# Fitting a minibinder to a surface of mixed chemistry

How can a small protein cover greasy side chains when charged ones lie right beside them? This site, on L-asparaginase/Glu-tRNA(Gln) amidotransferase subunit D, offers isoleucine, leucine and proline alongside arginine, glutamate and aspartate. Burying the first group is usually rewarding, while burying the second costs energy unless a partner replaces the lost water.

Target sequence: MQHLTIVTTGGTIDKIYFDDKSDYKIGAPQIGEILGQLGVAFQFDVIPILRKDSLHMGAEDRALVRSTIEAQPHRHVLVTHGTDTMVETARELASIKGKVIVLTGALNPARFQGSDAVFNIGCAVAAVQTLPDGVYIAMNGRVWDPAKVRKNRDANRFEEVAG

Starting binder: SDEDEEEEREFLREQLAVYLKLERNQEEKIRRDRREGMDPNSPEFQKYRKMLEALRRFIAKVRRELQ

Predicted complex (target, then binder):
């Protein structure tokens, strides 16, 4: 893999600061700095198209993600996304041909000690360069088919859709 | 803070640049497909038109936030 296109939408992975009112906010995409500090052996670009909690994303936001990916020249795409509706966005992307698209995010902000962010990014980077064309979710140490996975909000983890 | 405001403005400018590029690409795709005989009432054309309208709403929102 020579090049990775990264499309960022926000979510918990990018919560980065308290303002003067002690609020968490979705800030700048964290993935570019993370990959740069890790010295990855591929080129990448970061396209920050949204900065939202995924529960606040509507159909037009998901169409924007699709349109952005369709416009990119490179085959390999990683999407950072809030976990609560990541499956819905993955379904929107299913019609895209000729690309390997992996969605990931974090259950804890990337800047927090003990965050799952760097682990999930590592899994997503491995999956995106080794899997055939298609759309995948990399969360909880597994690479999921979006048609067969859901987020269990009570357990705060991804799991197979019950049968 | 001034650093937080500058970061937000930088994000909005980058976001706007992406959206404007997508708008131009969508406009050109519509023009090309019409020259090649695409039916304007087809589901494909309606999908392209709706995406262009959405892009224009995204652009307008970002421009207001940059003011």
């Amino acid at each position: 893999m020579q090049h990775l296109t990264i499309v960022t939408t926000g979510g918990t992975i990018d919560k980065i600061y308290f303002d003067d009112k002690s609020d968490y906010k979705i800030g700048a995409p964290q993935i570019g700095e993370i990959l740069g500090q890790l010295g990855v052996a591929f080129q990448f670009d970061v396209i920050p198209i949204l900065r939202k909690d995924s529960l606040h994303m509507g159909a037009e936001d998901r169409a924007l993600v699709r349109s952005t990916i369709e416009a990119q020249p490179h085959r390999h795409v990683l999407v950072t996304h809030g976990t609560d509706t990541m499956v819905e966005t993955a379904r929107e992307l299913a019609s895209i041909k000729g690309k390997v698209i992996v969605l990931t995010g974090a259950l804890n902000p990337a800047r927090f000690q003990g965050s799952d962010a760097v682990f999930n990014i590592g899994c997503a980077v491995a999956a995106v360069q080794t899997l055939p064309d298609g759309v995948y979710i990399a969360m909880n140490g597994r690479v999921w088919d979006p048609a067969k996975v859901r987020k269990n909000r009570d357990a705060n983890r991804f799991e197979e859709v019950a049968g | 803070s001034d650093e937080d405001e500058e970061e937000e403005r930088e994000f909005l400018r980058e976001q706007l640049a992406v959206y404007l590029k997508l708008e131009r690409n969508q406009e050109e795709k519509i023009r090309r497909d019409r020259r090649e005989g695409m039916d304007p009432n087809s589901p494909e054309f309606q999908k392209y038109r709706k995406m262009l309208e959405a892009l224009r709403r995204f652009i307008a929102k970002v421009r207001r936030e940059l003011q």

The 67-residue binder presents two helices. Helix 1 runs along target residues I47 to R51, and helix 2 faces the target helix bearing E60 and L64. All structures and binding effects here come from prediction, not measurement. Each mutant is compared with the parent sequence, meaning the best design so far, and every change is made in the binder.

## 1. Positions 11 and 15

Q: Are F11→N and Q15→E, taken together, favourable for binding?

A: No, they are predicted to be unfavourable. The F11 ring lies against target P48, L50 and R51, whereas asparagine reaches only R51. Position 15 trades a hydrogen bond to the backbone of target I49 for a salt bridge with R51. The new charge pair probably cannot repay the lost nonpolar cover, though the two changes are not tested separately.

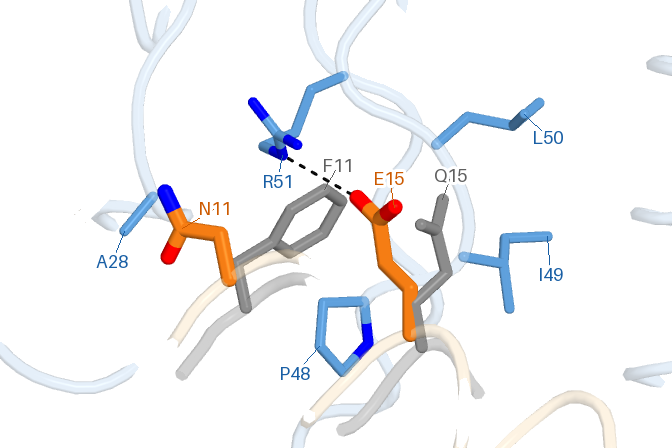
F11→N and Q15→E near target P48, I49, L50 and R51, with old side chains gray, new ones orange and target residues blue. Only one of the repeated predictions is pictured each time, with dashes for its possible hydrogen bonds; the text counts only contacts that most of the models share.

## 2. Position 22

Q: In which direction does L22→E push binding?

A: Steeply downward, in the prediction. L22 rests on target T68. With glutamate there, the binder adopts a different pose, and position 22 lies against target I47 and I49. Neither can pair with a carboxylate, which suggests that this neighbourhood suits an uncharged side chain.

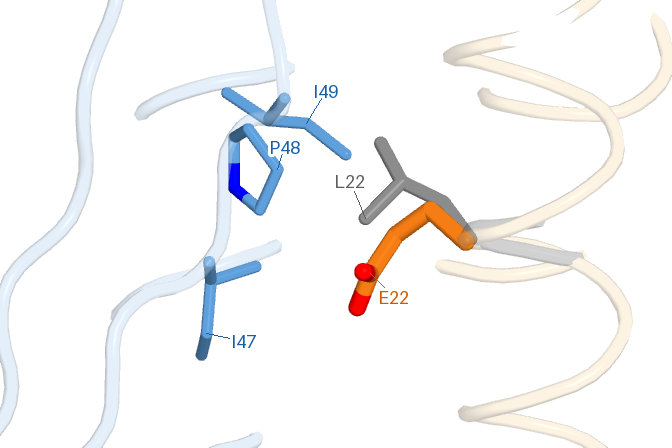
L22→E near target I47, P48 and I49, with the old binder laid onto the new pose.

## 3. Position 19

Q: State whether Y19→R is favourable or unfavourable for binding.

A: Strongly unfavourable, as modelled. Y19 hydrogen-bonds to the backbone of target I49 and packs against I49 and L64. Arginine keeps the hydrogen bond but loses the packing. The likely cost is replacing a ring with a flexible, charged chain among hydrophobic neighbours.

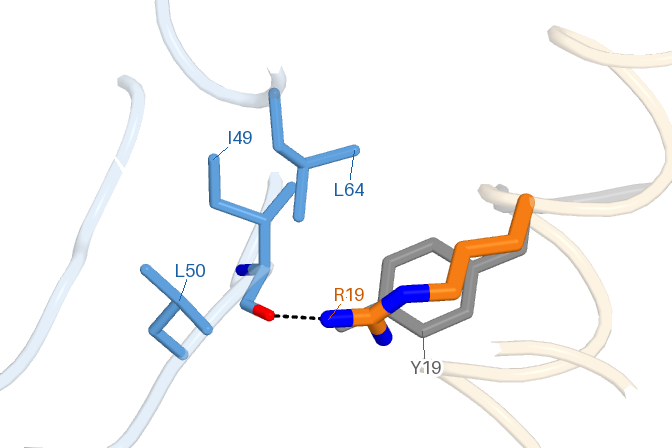
Y19→R beside target I49, L50 and L64.

## 4. Positions 7 and 57

Q: Do E7→F and R57→Q reduce binding?

A: Yes, the computed drop is large. In the parent sequence, E7 forms a salt bridge with target R51, and R57 forms one with target E60. Both charges disappear, which may explain the result. However, the mutant cannot be placed reliably on the target, so its contacts are unknown, and neither change can be singled out.

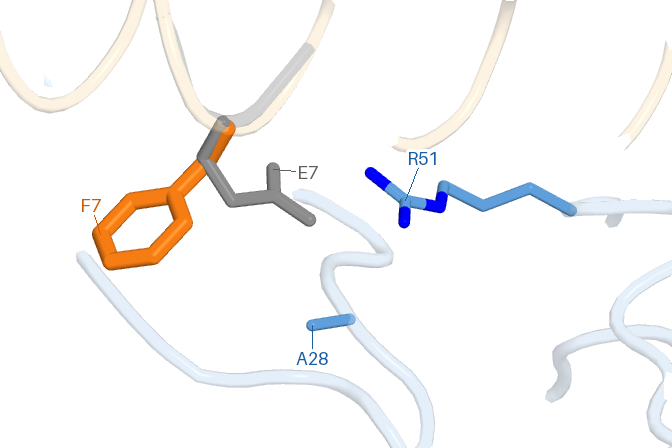
E7→F near target A28 and R51, with the mutant laid onto the earlier design's pose.

## 5. Positions 15 and 58

Q: Could you say whether Q15→M with F58→Y favours binding?

A: Yes, the pair is predicted to be favourable. Methionine gives up glutamine's hydrogen bond to the target I49 backbone and settles against P48 and L50. Tyrosine keeps phenylalanine's contacts with target E60 and L64 and adds hydrogen bonds to the side chain and backbone of D61. Binder F11 also gains target A28 and P29, while Y19 leaves L64.

Both changes plausibly suit their surroundings, one nonpolar and one partly acidic, but their shares of the gain are unknown. This mutant becomes the parent sequence.

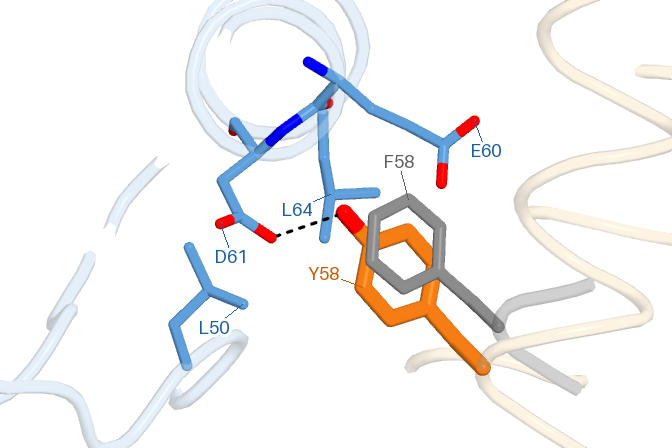
F58→Y among target L50, E60, D61 and L64.

## 6. Position 19

Q: Which way does Y19→F move binding?

A: Hardly anywhere; predicted binding stays put. Removing the hydroxyl removes the hydrogen bond to the target I49 backbone, but the ring still covers I49 and now reaches L64. Binder M15 shifts from target L50 to I49. Set beside the arginine result, this suggests that the ring matters more than the hydrogen bond. Y19 stays.

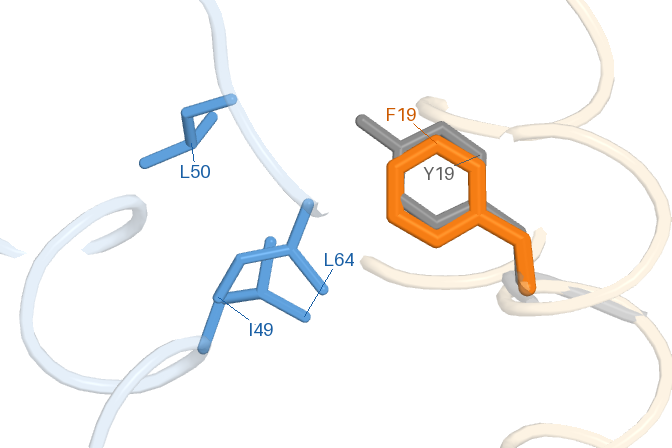
Y19→F beside target I49, L50 and L64.

## 7. Positions 12 and 51

Q: Is the combination of L12→A and M51→E favourable or unfavourable?

A: Unfavourable, by prediction. L12 only grazes target R51, and alanine makes no lasting contact. Binder M51 spreads over target A63, L64 and S67. Glutamate abandons that patch for a salt bridge with target R66, which also brings it near the negative E70. Lost packing and repulsion are likely causes, although a cost from L12→A cannot be excluded.

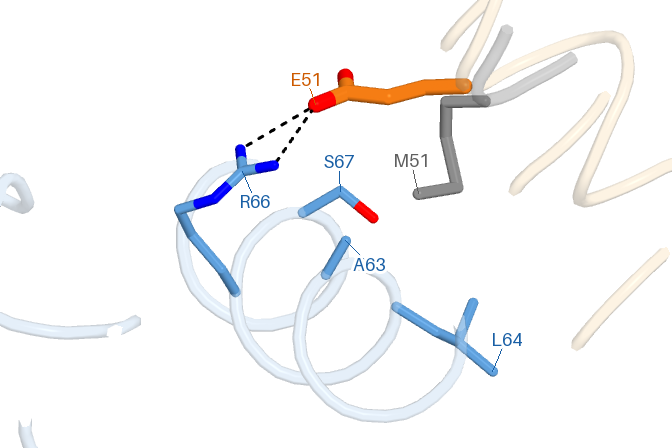
M51→E near target A63, L64, R66 and S67.

## 8. Position 14

Q: Does E14→S reduce binding?

A: No, modelled binding holds. E14 leans on target P48, while the shorter serine only brushes it. Proline offers glutamate no charge to pair with, so this contact is probably worth little. The parent sequence keeps E14.

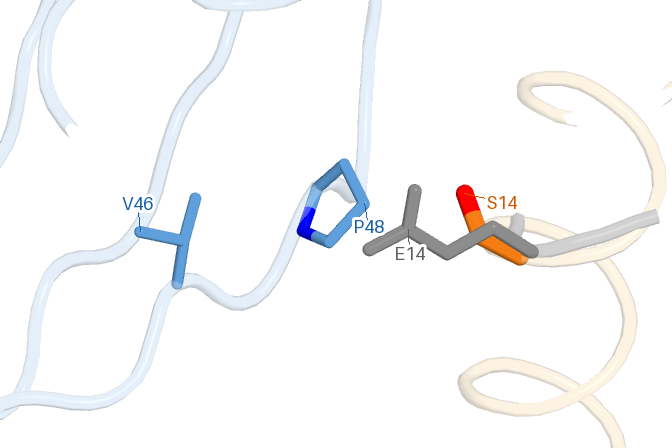
E14→S near target V46 and P48.

## 9. Positions 19 and 22

Q: Would Y19→E together with L22→I be favourable for binding?

A: No, the prediction is strongly unfavourable. In the parent sequence these positions hold target I49 and T68. In the mutant the pose shifts: E19 forms a salt bridge with target K15 and hydrogen-bonds and packs with target Y17, while I22 meets target T12, P109 and F112. Binder F11, E14 and V18 lose their contacts with target R51, P48 and I47, respectively.

A charge replacing the ring at 19 is a plausible cause, as with arginine, but isoleucine may contribute.

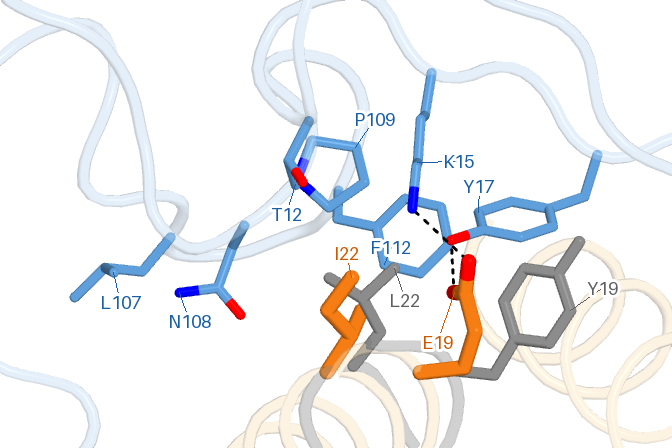
Y19→E and L22→I near target T12, K15, Y17, P109 and F112, with the old binder laid onto the new pose.

## 10. Position 19

Q: In which direction does Y19→W push binding?

A: Downward, according to the model. Like tyrosine, tryptophan packs on target I49 and hydrogen-bonds to its backbone, so local contacts do not explain the decline. Elsewhere, binder Y58 loses its packing on target E60, and target D20 gains a hydrogen bond to the backbone of binder S1 but sits near the like-charged binder D4. The larger ring may disturb how the helices sit.

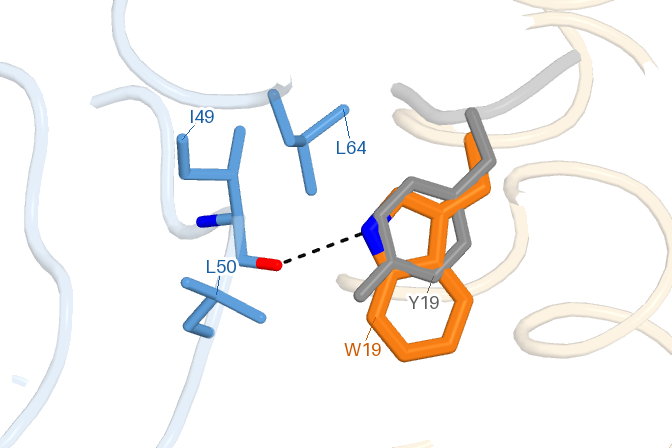
Y19→W beside target I49, L50 and L64.

## 11. Position 18

Q: State whether V18→A is favourable or unfavourable for binding.

A: Favourable, as computed. Valine presses on target I47, whereas alanine only skims I47, P48 and I49. Binder E14 loses its packing on P48, but L22 gains target S67 and binder K47 forms a salt bridge with target E70. A smaller side chain may let the binder settle more comfortably, and alanine also favours a helix more than valine does. V18→A joins the parent sequence.

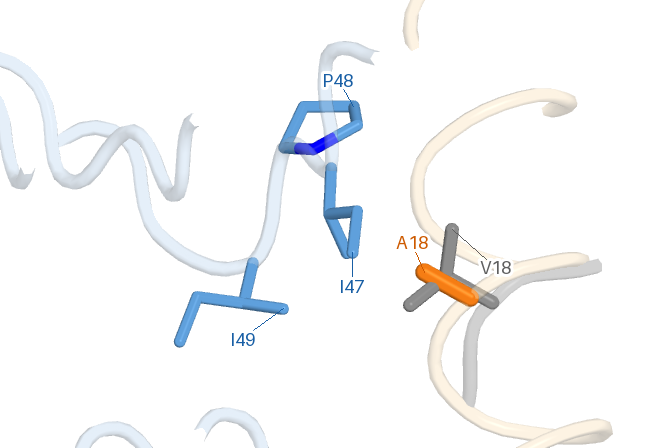
V18→A facing target I47, P48 and I49.

## 12. Position 65

Q: Does E65→Q weaken binding?

A: No, it is expected to hold. E65 makes only a glancing contact with target R51, and glutamine makes no steady one. The opposite charges apparently meet too loosely to matter. E65 is retained.

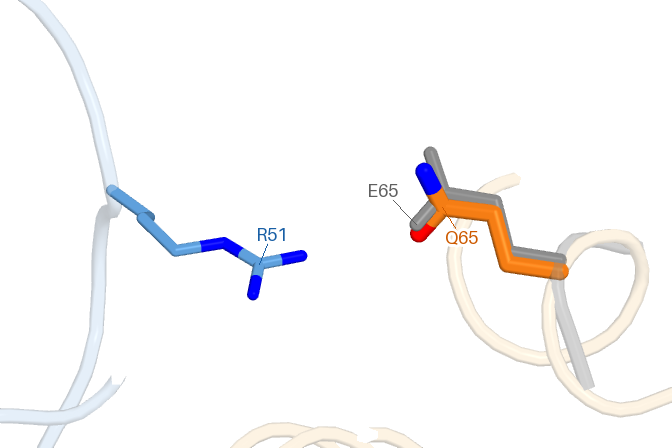
E65→Q with target R51.

## 13. Position 25

Q: Is N25→H a favourable change for binding?

A: It is predicted to be neutral. Asparagine just reaches target A71, and the histidine ring packs against it, while the salt bridge between binder K47 and target E70 disappears. These effects may cancel, or both may be small. The parent sequence keeps N25.

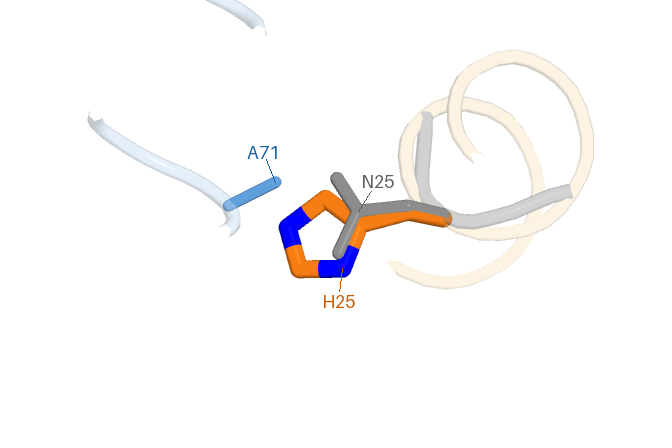
N25→H beside target A71.

## 14. Positions 14 and 25

Q: Where do E14→S and N25→H together push binding?

A: Nowhere much, in the prediction. Position 14 has only a light touch on target P48 with either side chain, and histidine again rests on target A71. Two changes that each look neutral remain so in combination, and neither is carried forward.

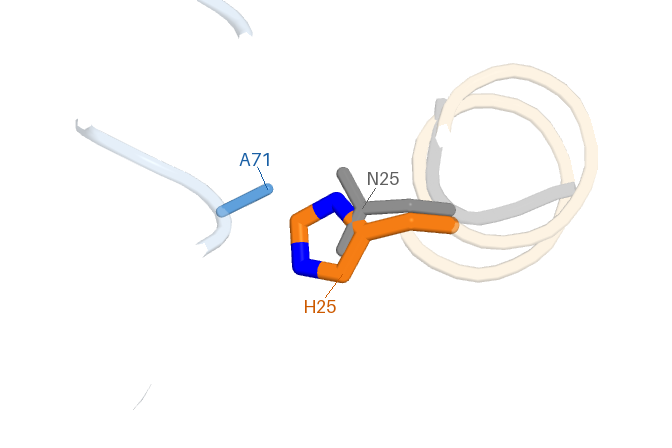
N25→H next to target A71.

## 15. Positions 4 and 54

Q: Are D4→S and A54→I jointly favourable or unfavourable?

A: Unfavourable, as modelled. Position 4 loses a faint contact with target F18. Isoleucine at 54 touches target E60, as alanine does, but other contacts go: binder L22 with target S67, K47 with E70, and the packing of Y58 on E60. The branched side chain may wedge the surfaces apart, though its effect is not separated from that of D4→S.

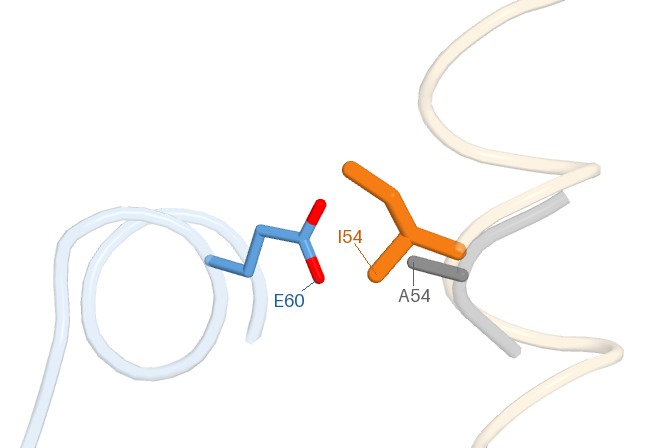
A54→I against target E60.

## 16. Positions 8 and 19

Q: Do E8→D and Y19→R reduce binding?

A: Yes, predicted binding falls sharply. In the parent sequence, E8 pairs with target R51 and Y19 holds target I49. No trustworthy pose emerges for the mutant, so its contacts cannot be read. Y19→R alone is very damaging in mutant 3 and could account for this result, leaving the effect of the shorter acid unknown.

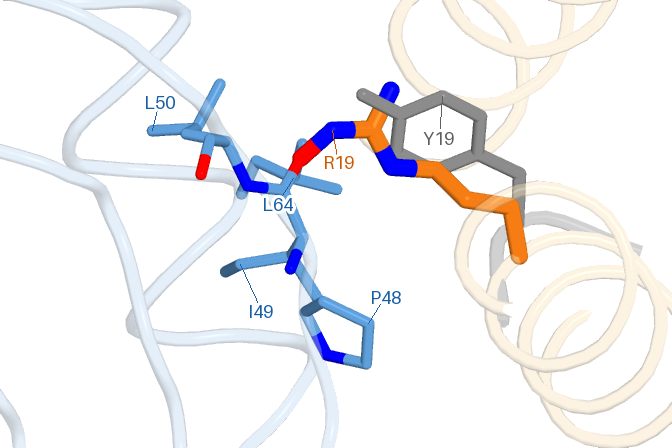
Y19→R near target P48, I49, L50 and L64.

## What the target asks of a binder

The best design is mutant 11, which carries Q15→M, V18→A and F58→Y. It is predicted to bind far better than the starting binder, and its interface is modelled with confidence.

Final binder: SDEDEEEEREFLREMLAAYLKLERNQEEKIRRDRREGMDPNSPEFQKYRKMLEALRRYIAKVRRELQ

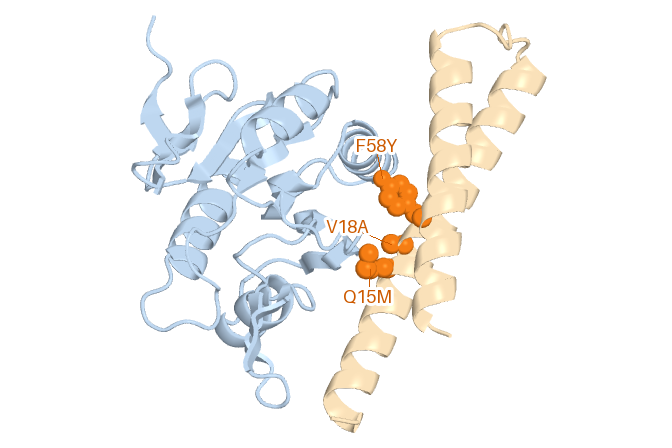
The final complex, with the target pale blue, the binder pale orange and side chains that differ from the start as orange spheres.

On helix 1, the predictions favour nonpolar cover: F11 over target A28, P29, P48 and R51, M15 over P48 and L50, and L22 over S67 and T68. Position 19 does best with tyrosine or phenylalanine against target I49, and position 18 does better with alanine than valine.

On helix 2, the favoured design lays M51 across target A63, L64 and S67, keeps A54 small beside E60, and uses Y58 to cover L64 while hydrogen-bonding to D61. Binder E8, K47 and R57 form salt bridges with target R51, E70 and E60, respectively, though none is tested alone. Positions 14, 25 and 65 tolerate the changes tried.

The predictions argue against charge at 19 or 22 and against tryptophan at 19. Less certainly, since the evidence comes from paired changes, they discourage bulk at 54, removing the charges at 7 and 57 together, and giving up nonpolar cover at 11 or 51, even when the mutant gains a salt bridge.